Biochemist: The site features a phenylalanine on a glycine-rich loop, in a DUF2158 domain-containing protein from Alphaproteobacteria. Our binder is a nanobody, numbered sequentially rather than by an antibody scheme.

Target: MSQKFQTGDLVRLRSGGPTMTIVQVIKSFGGGESDVRCNWFAEAKGEQKVSESVFPMAALEAASKPSDE

Starting nanobody: QVQLQESGGGLVQAGDSLRLSCAASGRTFGIHEVGWFRQAPGKEREFVAGILLITGRTHYADFVKGRFTISRDNVKNTVYLQMNSLKPEDTAVYYCAAMALPGDIPNSEVPVYWGQGTQVTVSS

Predicted complex (target, then binder):
Amino acid sequence: MSQKFQTGDLVRLRSGGPTMTIVQVIKSFGGGESDVRCNWFAEAKGEQKVSESVFPMAALEAASKPSDE
Amino acid sequence: QVQLQESGGGLVQAGDSLRLSCAASGRTFGIHEVGWFRQAPGKEREFVAGILLITGRTHYADFVKGRFTISRDNVKNTVYLQMNSLKPEDTAVYYCAAMALPGDIPNSEVPVYWGQGTQVTVSS
Repeated sequence: MSQKFQTGDLVRLRSGGPTMTIVQVIKSFGGGESDVRCNWFAEAKGEQKVSESVFPMAALEAASKPSDE
Repeated sequence: QVQLQESGGGLVQAGDSLRLSCAASGRTFGIHEVGWFRQAPGKEREFVAGILLITGRTHYADFVKGRFTISRDNVKNTVYLQMNSLKPEDTAVYYCAAMALPGDIPNSEVPVYWGQGTQVTVSS
């Protein structure tokens, strides 16, 4: 089973956390495995901020757009 | 801008070891990956090894077969290529390359910066 993700996919860390959107696939030198840049909303007591980080694809699993999850 | 300077090349005999250094300067904050490439006379430049700076994950071209190790020194902004069991076919100019990530620009080009190269010559 392939775990290749693309820009626009919804994902989350396999360890937990919020649903994130992939905004960029970063191809490695020499055709190595790609990392992905993700954005997500960080919620704290009603305050929403857009957060960003880069993750290895292996740390991610597919996620659905939650209604209230 | 990122500037890269390779060092550590030279003339060695088959079986010897050599450590190359790639020192990065300038706007090094956004470097995502550093890699080593090599180019022998009359051949195309080929990938040797890469290291992803966020995770430390490394990967190697198949021809390396465990003889080379890429590593980093987080304090000195320097990436190394330890080359063991050198063979005459490893003779080449070795280049380091750095891939920088732009900020919040999705699908934008990912700039790559190159050093000037360092010669490695392995005699039998």

How do they meet?

Structural biologist: Target F29 nestles among binder E33, F37, F47, A97, M99 and V112. Binder H32 and R57 engage target D35, while CDR3 reaches target I26 and R37. The structures are computed, and every change in binding is likewise a prediction, not a measurement.

Biochemist: Each trial modifies the template, the best design so far. What does G35->W in CDR1 do?

Structural biologist: It is predicted to impair binding severely. Binder G35 just grazes target F29, and with tryptophan no reliable complex emerges. The indole probably takes up room that the phenylalanine needs.

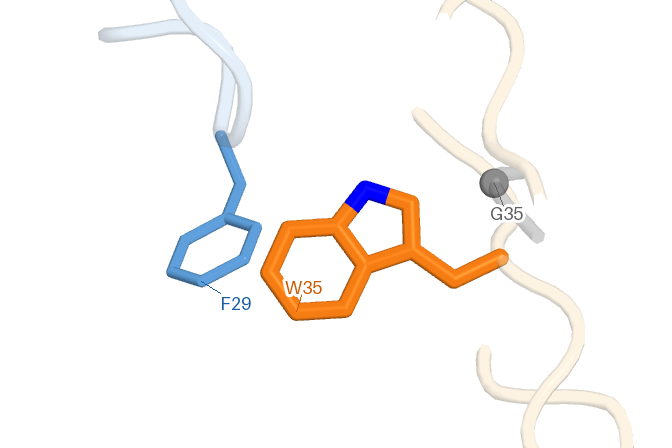
G35->W near target F29, with the old side chain gray, the new one orange and target residues blue. Here and below, any dashes link polar atoms that lie close in one sampled model; the text follows the consensus of the predictions, so the two can differ.

Biochemist: And E33->K + T55->E + P102->A, one substitution in each CDR?

Structural biologist: Predicted binding is far weaker, with no dependable pose. In the template, binder E33 hydrogen-bonds to target S28 and the F29 backbone, binder T55 touches target P56, and the backbone of binder P102 bonds to target R37. Lysine cannot accept hydrogen bonds as glutamate does, making it a suspect, but the substitutions are not separated.

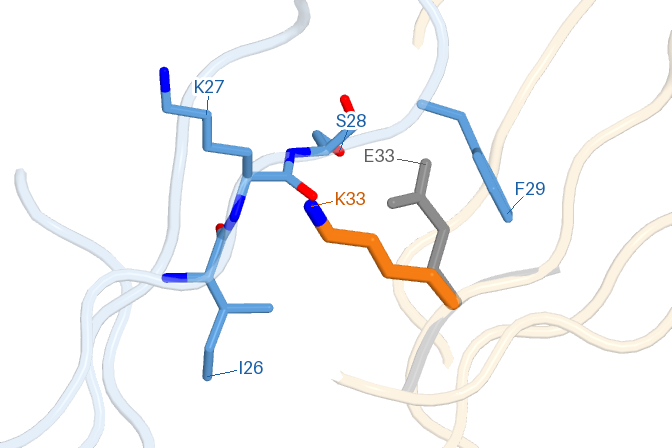
E33->K, laid onto the template's pose, beside target S28 and F29.

Biochemist: What about L101->Y in CDR3?

Structural biologist: That is expected to hurt. The tyrosine keeps leucine's contact with target I26 and adds target Q24, while binder M99 gains target K27. These gains don't explain the decline, though a broad ring may fit less well here than an aliphatic group.

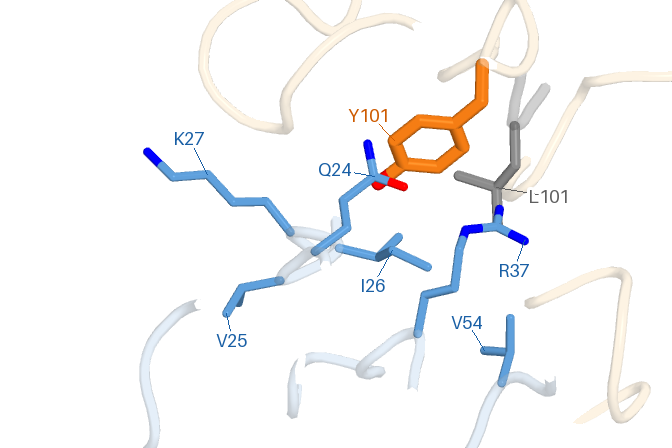
L101->Y with target Q24, I26 and neighbors.

Biochemist: How does L101->I + P102->S + S108->H fare?

Structural biologist: The modelled interface improves, and this becomes the template. Binder I101 spans target I26 and V54, and S102 retains the backbone bond to target R37. Where S108 only brushed target Q24, histidine lies against target V23, Q24 and R37, with hydrogen bonds to Q24 through the backbone and to target E52. That patch is a plausible source of the gain, although credit belongs to the set.

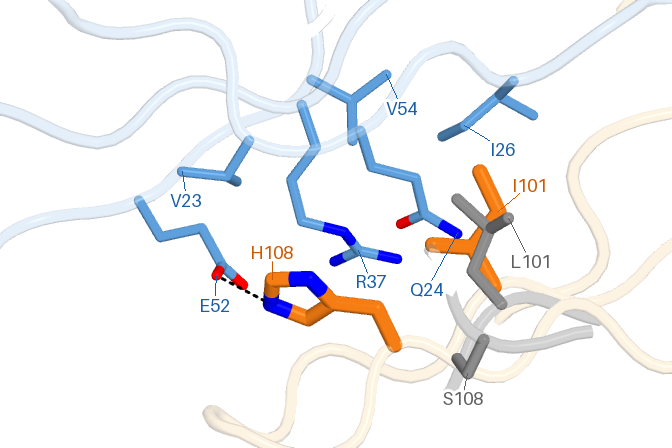
L101->I + S108->H with target V23, Q24, I26, R37, E52 and V54.

Biochemist: What happens with M99->E, also in CDR3?

Structural biologist: The variant is predicted to bind more weakly. Methionine rests against target S28 and F29, whereas glutamate keeps only F29. The pose shifts, and despite new contacts elsewhere, binder H32 loses target D35 and binder E33 loses its bond to target S28. A charge is probably a poor replacement for a greasy side chain beside that ring.

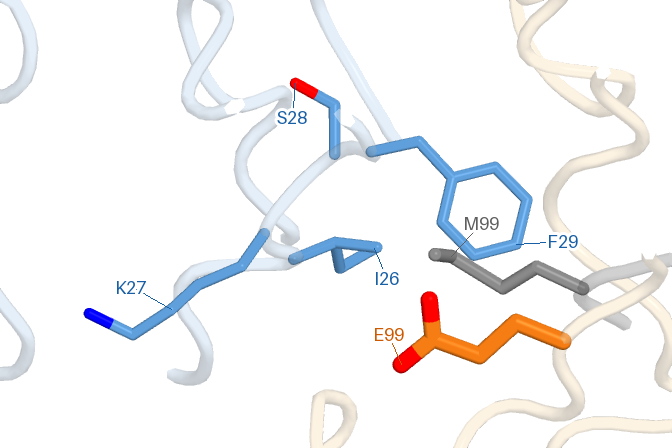
M99->E beside target S28 and F29.

Biochemist: And N107->D?

Structural biologist: Predicted binding is essentially unchanged, so the template stays. Neither side chain at this CDR3 position holds on to the target, which presumably leaves the added charge with little to affect.

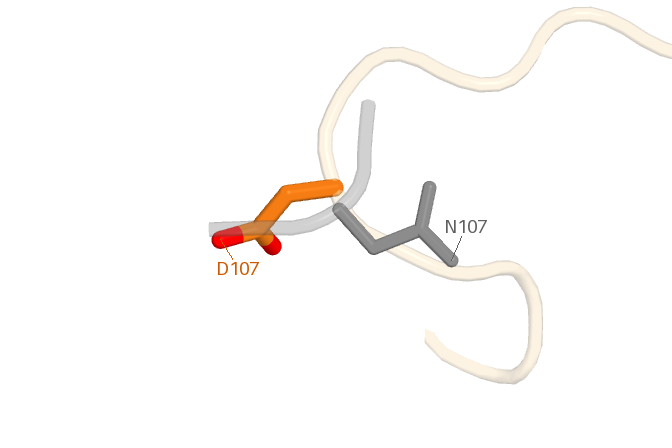
N107->D, with no target residue close enough to be drawn.

Biochemist: What does G103->E do in the same loop?

Structural biologist: The modelled interface is about as good as before, and we keep glycine. It skims target R37 and E52, while glutamate finds no lasting partner. A nearby arginine does not guarantee a salt bridge.

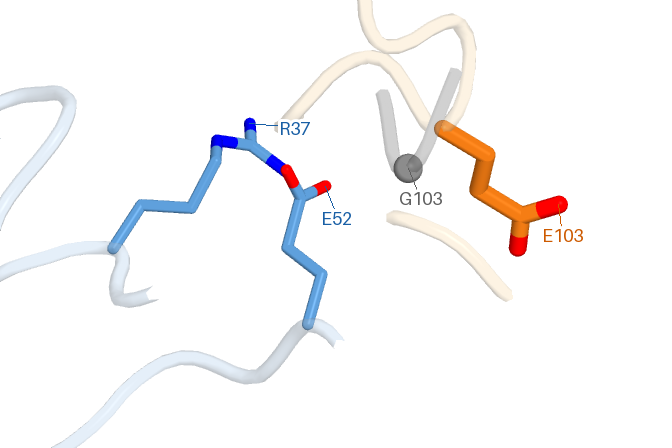
G103->E near target R37 and E52.

Biochemist: How about L52->I + G103->L?

Structural biologist: This pair is predicted to improve binding and is carried forward. In CDR2, isoleucine grazes target S28 and D35 just as leucine does. Binder L103 extends glycine's faint contacts to target S53 and V54, while binder H59 loses a bond to target S28. A little extra nonpolar cover may help, but such light contacts don't really explain the gain.

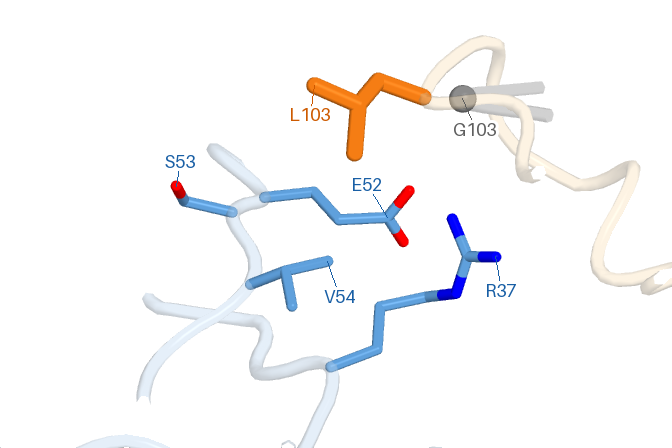
G103->L with target R37, E52, S53 and V54.

Biochemist: Then I52->Y + L103->Y + V112->P?

Structural biologist: The modelled interface deteriorates. Binder Y52 hydrogen-bonds to target S28 and the backbone of target E33, Y103 leans on target R37, and P112 keeps valine's contact with target F29. Other contacts appear too, but binder H59 loses the target F29 backbone, binder I101 loses target V54, and binder H108 loses target V23. The larger rings may make their contacts at the expense of the surrounding fit.

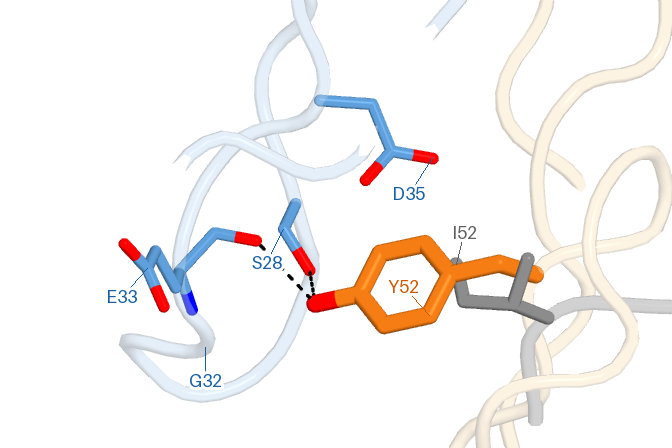
I52->Y with target S28, G32, E33 and D35.

Biochemist: What comes of R57->L + L103->K?

Structural biologist: Predicted binding is weaker. Binder R57, in CDR2, forms a salt bridge with target D35 and a hydrogen bond to the backbone of target E33. Leucine's side chain can make neither, and K103 also fails to engage. Binder H59 regains target S28, but that probably cannot offset the lost charge pair.

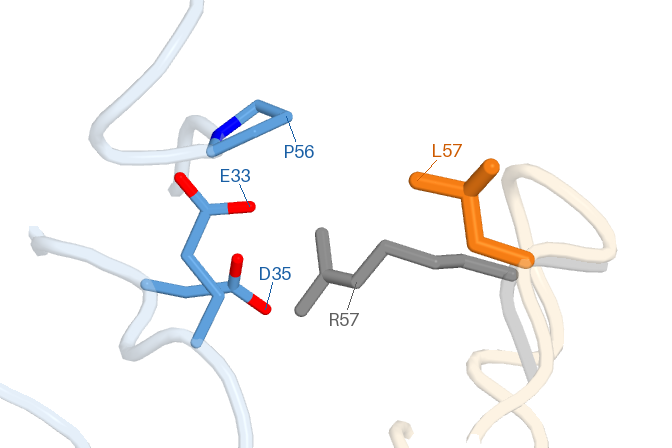
R57->L near target E33, D35 and P56.

Biochemist: And E33->R + I52->V?

Structural biologist: They are expected to hurt badly, and the complex can no longer be placed with confidence. Binder I52 makes only marginal contacts, whereas binder E33 bonds to the target loop at S28 and F29. As with lysine earlier, I suspect the loss of the carboxylate, though again it is not isolated.

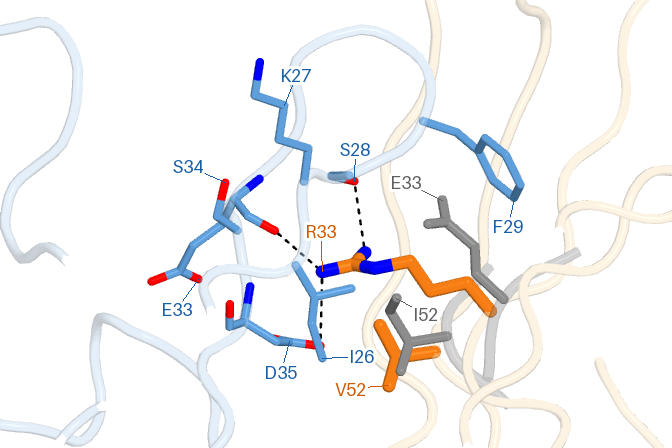
E33->R + I52->V with target S28, F29, D35 and neighbors.

Biochemist: What about H108->Y?

Structural biologist: Predicted binding holds level, and histidine stays. Tyrosine reproduces its contacts with target V23, Q24 and R37 and its bonds to target Q24 and E52, although binder I101 slips off target V54. This patch seems to accept either polar aromatic ring.

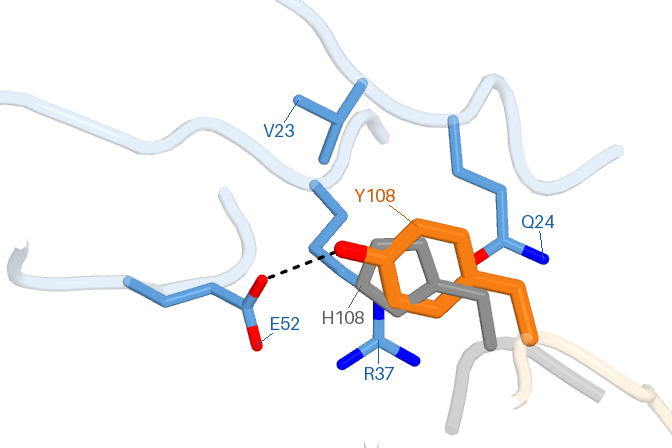
H108->Y with target V23, Q24, R37 and E52.

Biochemist: How does G35->N + A98->R + S102->M turn out?

Structural biologist: It is predicted to bind far more weakly, without a trustworthy pose. Binder G35 and A98 both sit at the fringe of target F29, so enlarging them could crowd its pocket, as suspected for tryptophan at 35. Binder S102 bonds to target R37 through its backbone, and methionine's own effect is unknown.

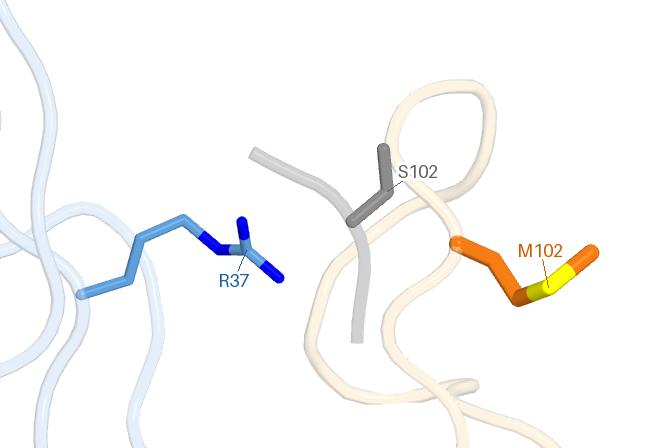
S102->M, laid onto the template's pose, near target R37.

Biochemist: And R57->I + A97->Y?

Structural biologist: The modelled interface deteriorates sharply. Isoleucine gives up arginine's bonds to target E33 and D35. Binder Y97 still touches target F29, as alanine does, but binder E33, H59 and M99 all lose contacts with that residue, and M99 picks up target I26. This suggests a crowded pocket on top of a missing salt bridge.

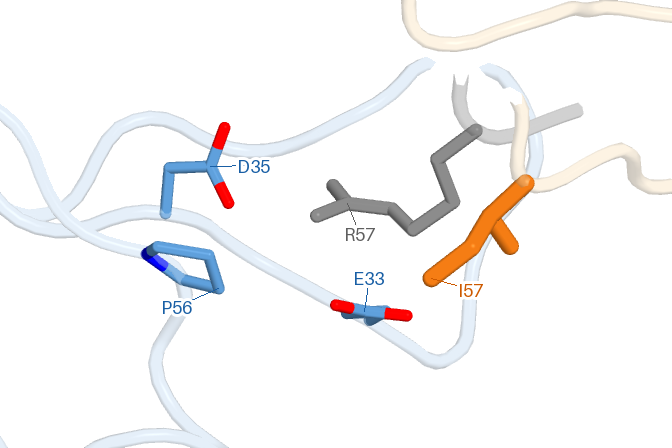
R57->I near target E33, D35 and P56.

Biochemist: What does A97->I + I101->T give?

Structural biologist: It is predicted to impair binding. Binder I97 remains against target F29. Binder T101 keeps target I26 and gains a backbone bond to target R37, but loses target V54. Extra bulk at 97 or reduced hydrophobic surface at 101 could be responsible.

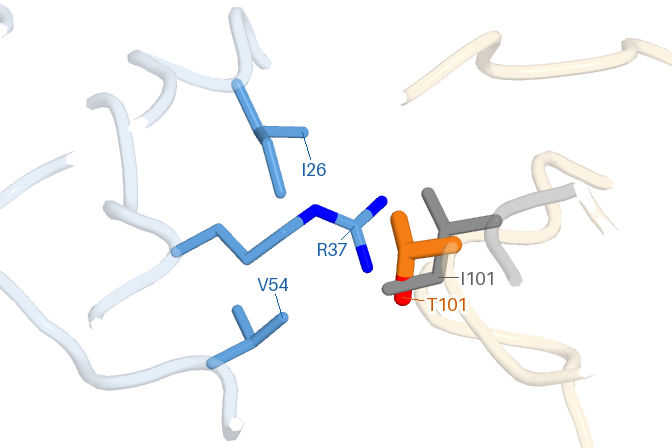
I101->T with target I26, R37 and V54.

Biochemist: How about A98->P + S102->G?

Structural biologist: Predicted binding is much weaker, and no convincing arrangement is found. In the template, binder A98 lightly touches target F29 and the S102 backbone holds target R37. Proline removes a backbone hydrogen-bond donor and glycine adds flexibility, so either might disturb the shape of CDR3.

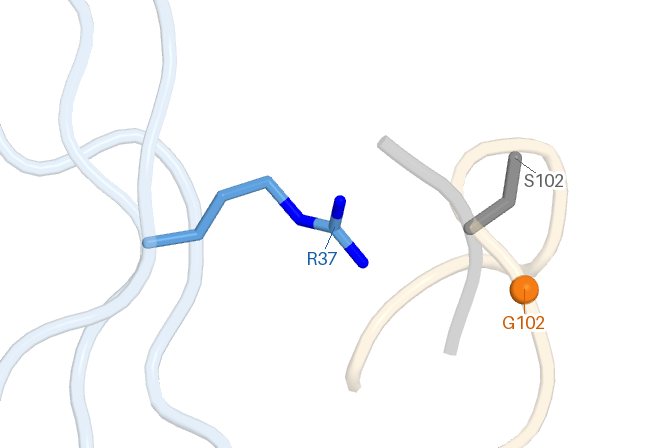
S102->G, laid onto the template's pose, near target R37.

Biochemist: And P106->G?

Structural biologist: That is expected to help, and it joins the template. Proline has no persistent contact, whereas glycine makes a backbone hydrogen bond to target E52. Removing the ring frees an amide NH and lets the loop adjust, which plausibly permits the bond. Meanwhile, binder H59 moves its bond from the backbone of target F29 to that of G30.

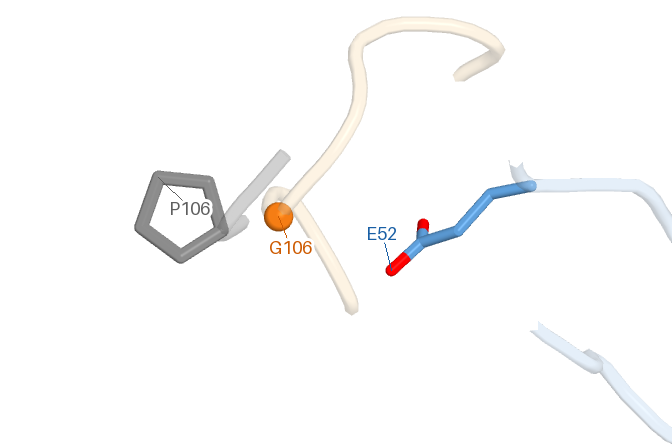
P106->G beside target E52.

Biochemist: What happens with E33->V + I101->E?

Structural biologist: The variant is predicted to bind much more weakly. Binder V33 still lies against target S28 and F29 but lacks glutamate's hydrogen bonds. Binder E101 leaves target V54, which isoleucine touches, and only skims target Q24. The pose shifts, with binder T55 replacing H32 on target D35. Both swaps look mismatched, one removing polar bonds and the other bringing charge to a hydrophobic patch.

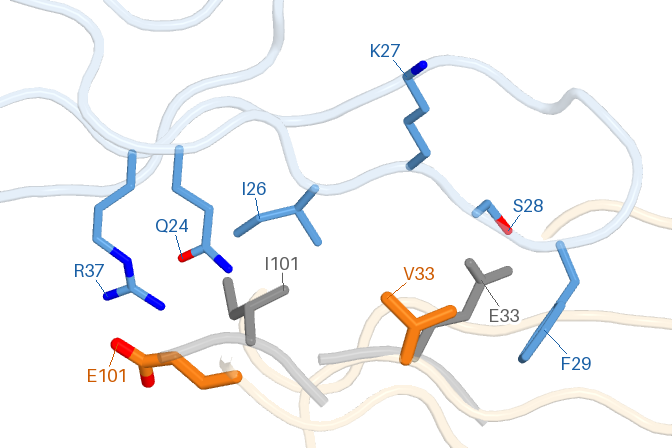
E33->V + I101->E, with the old binder laid onto the new pose, near target Q24, I26, S28 and F29.

Biochemist: And I54->K + P111->S?

Structural biologist: Predicted binding is stronger, so both are kept. Binder I54 has no stable contact in the template, and lysine only brushes target S53 and V54. Neither proline nor serine at 111 engages the target, and binder I101 loses target V54. The contacts don't explain this gain.

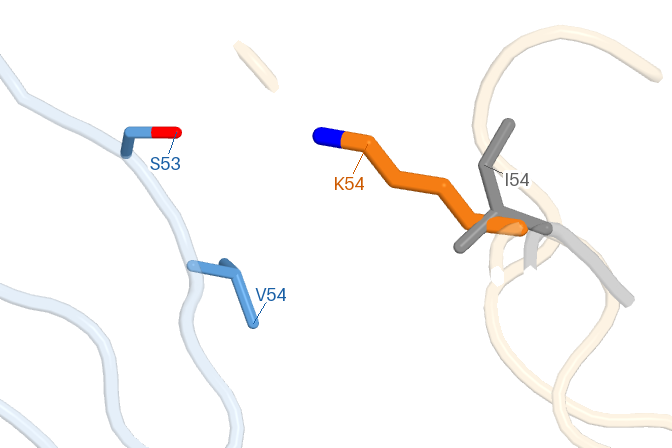
I54->K near target S53 and V54.

Biochemist: Which design comes out best overall?

Structural biologist: That one, carrying L52->I + I54->K + L101->I + P102->S + G103->L + P106->G + S108->H + P111->S. It is predicted to bind far more tightly than the start, with a confidently modelled interface.

Final nanobody: QVQLQESGGGLVQAGDSLRLSCAASGRTFGIHEVGWFRQAPGKEREFVAGIILKTGRTHYADFVKGRFTISRDNVKNTVYLQMNSLKPEDTAVYYCAAMAISLDIGNHEVSVYWGQGTQVTVSS

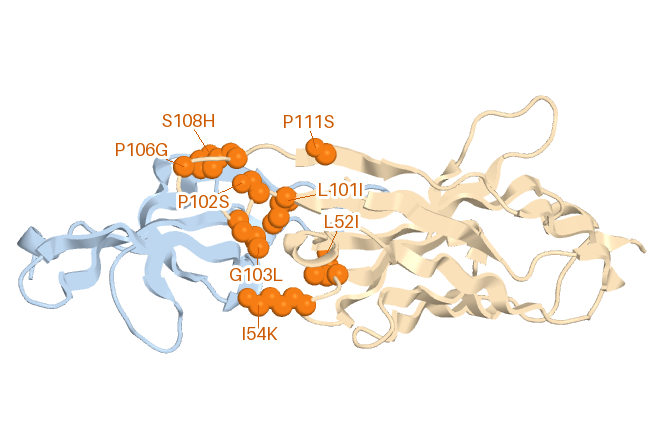
The final complex, with the target pale blue, the binder pale orange and side chains that differ from the start as orange spheres.

Biochemist: So what does this target want from a binder?

Structural biologist: The predictions favor a snug pocket for target F29, lined by binder F37, F47, M99 and V112, with small residues at 35, 97 and 98. Around it, they favor glutamate at binder 33 for the target loop, H59 against that loop's glycines, H32 on target D35, and arginine at binder 57 for target E33 and D35.

Along the target's strands, they favor an aliphatic residue at binder 101 against I26, and histidine or tyrosine at 108 over V23, Q24 and R37. Backbone bonds link binder S102 to target R37 and binder G106 to target E52, with binder I105 resting on target V50 and E52.

They disfavor bulk or charge in the F29 pocket and replacement of binder E33 or R57, although much of that evidence comes from combined substitutions.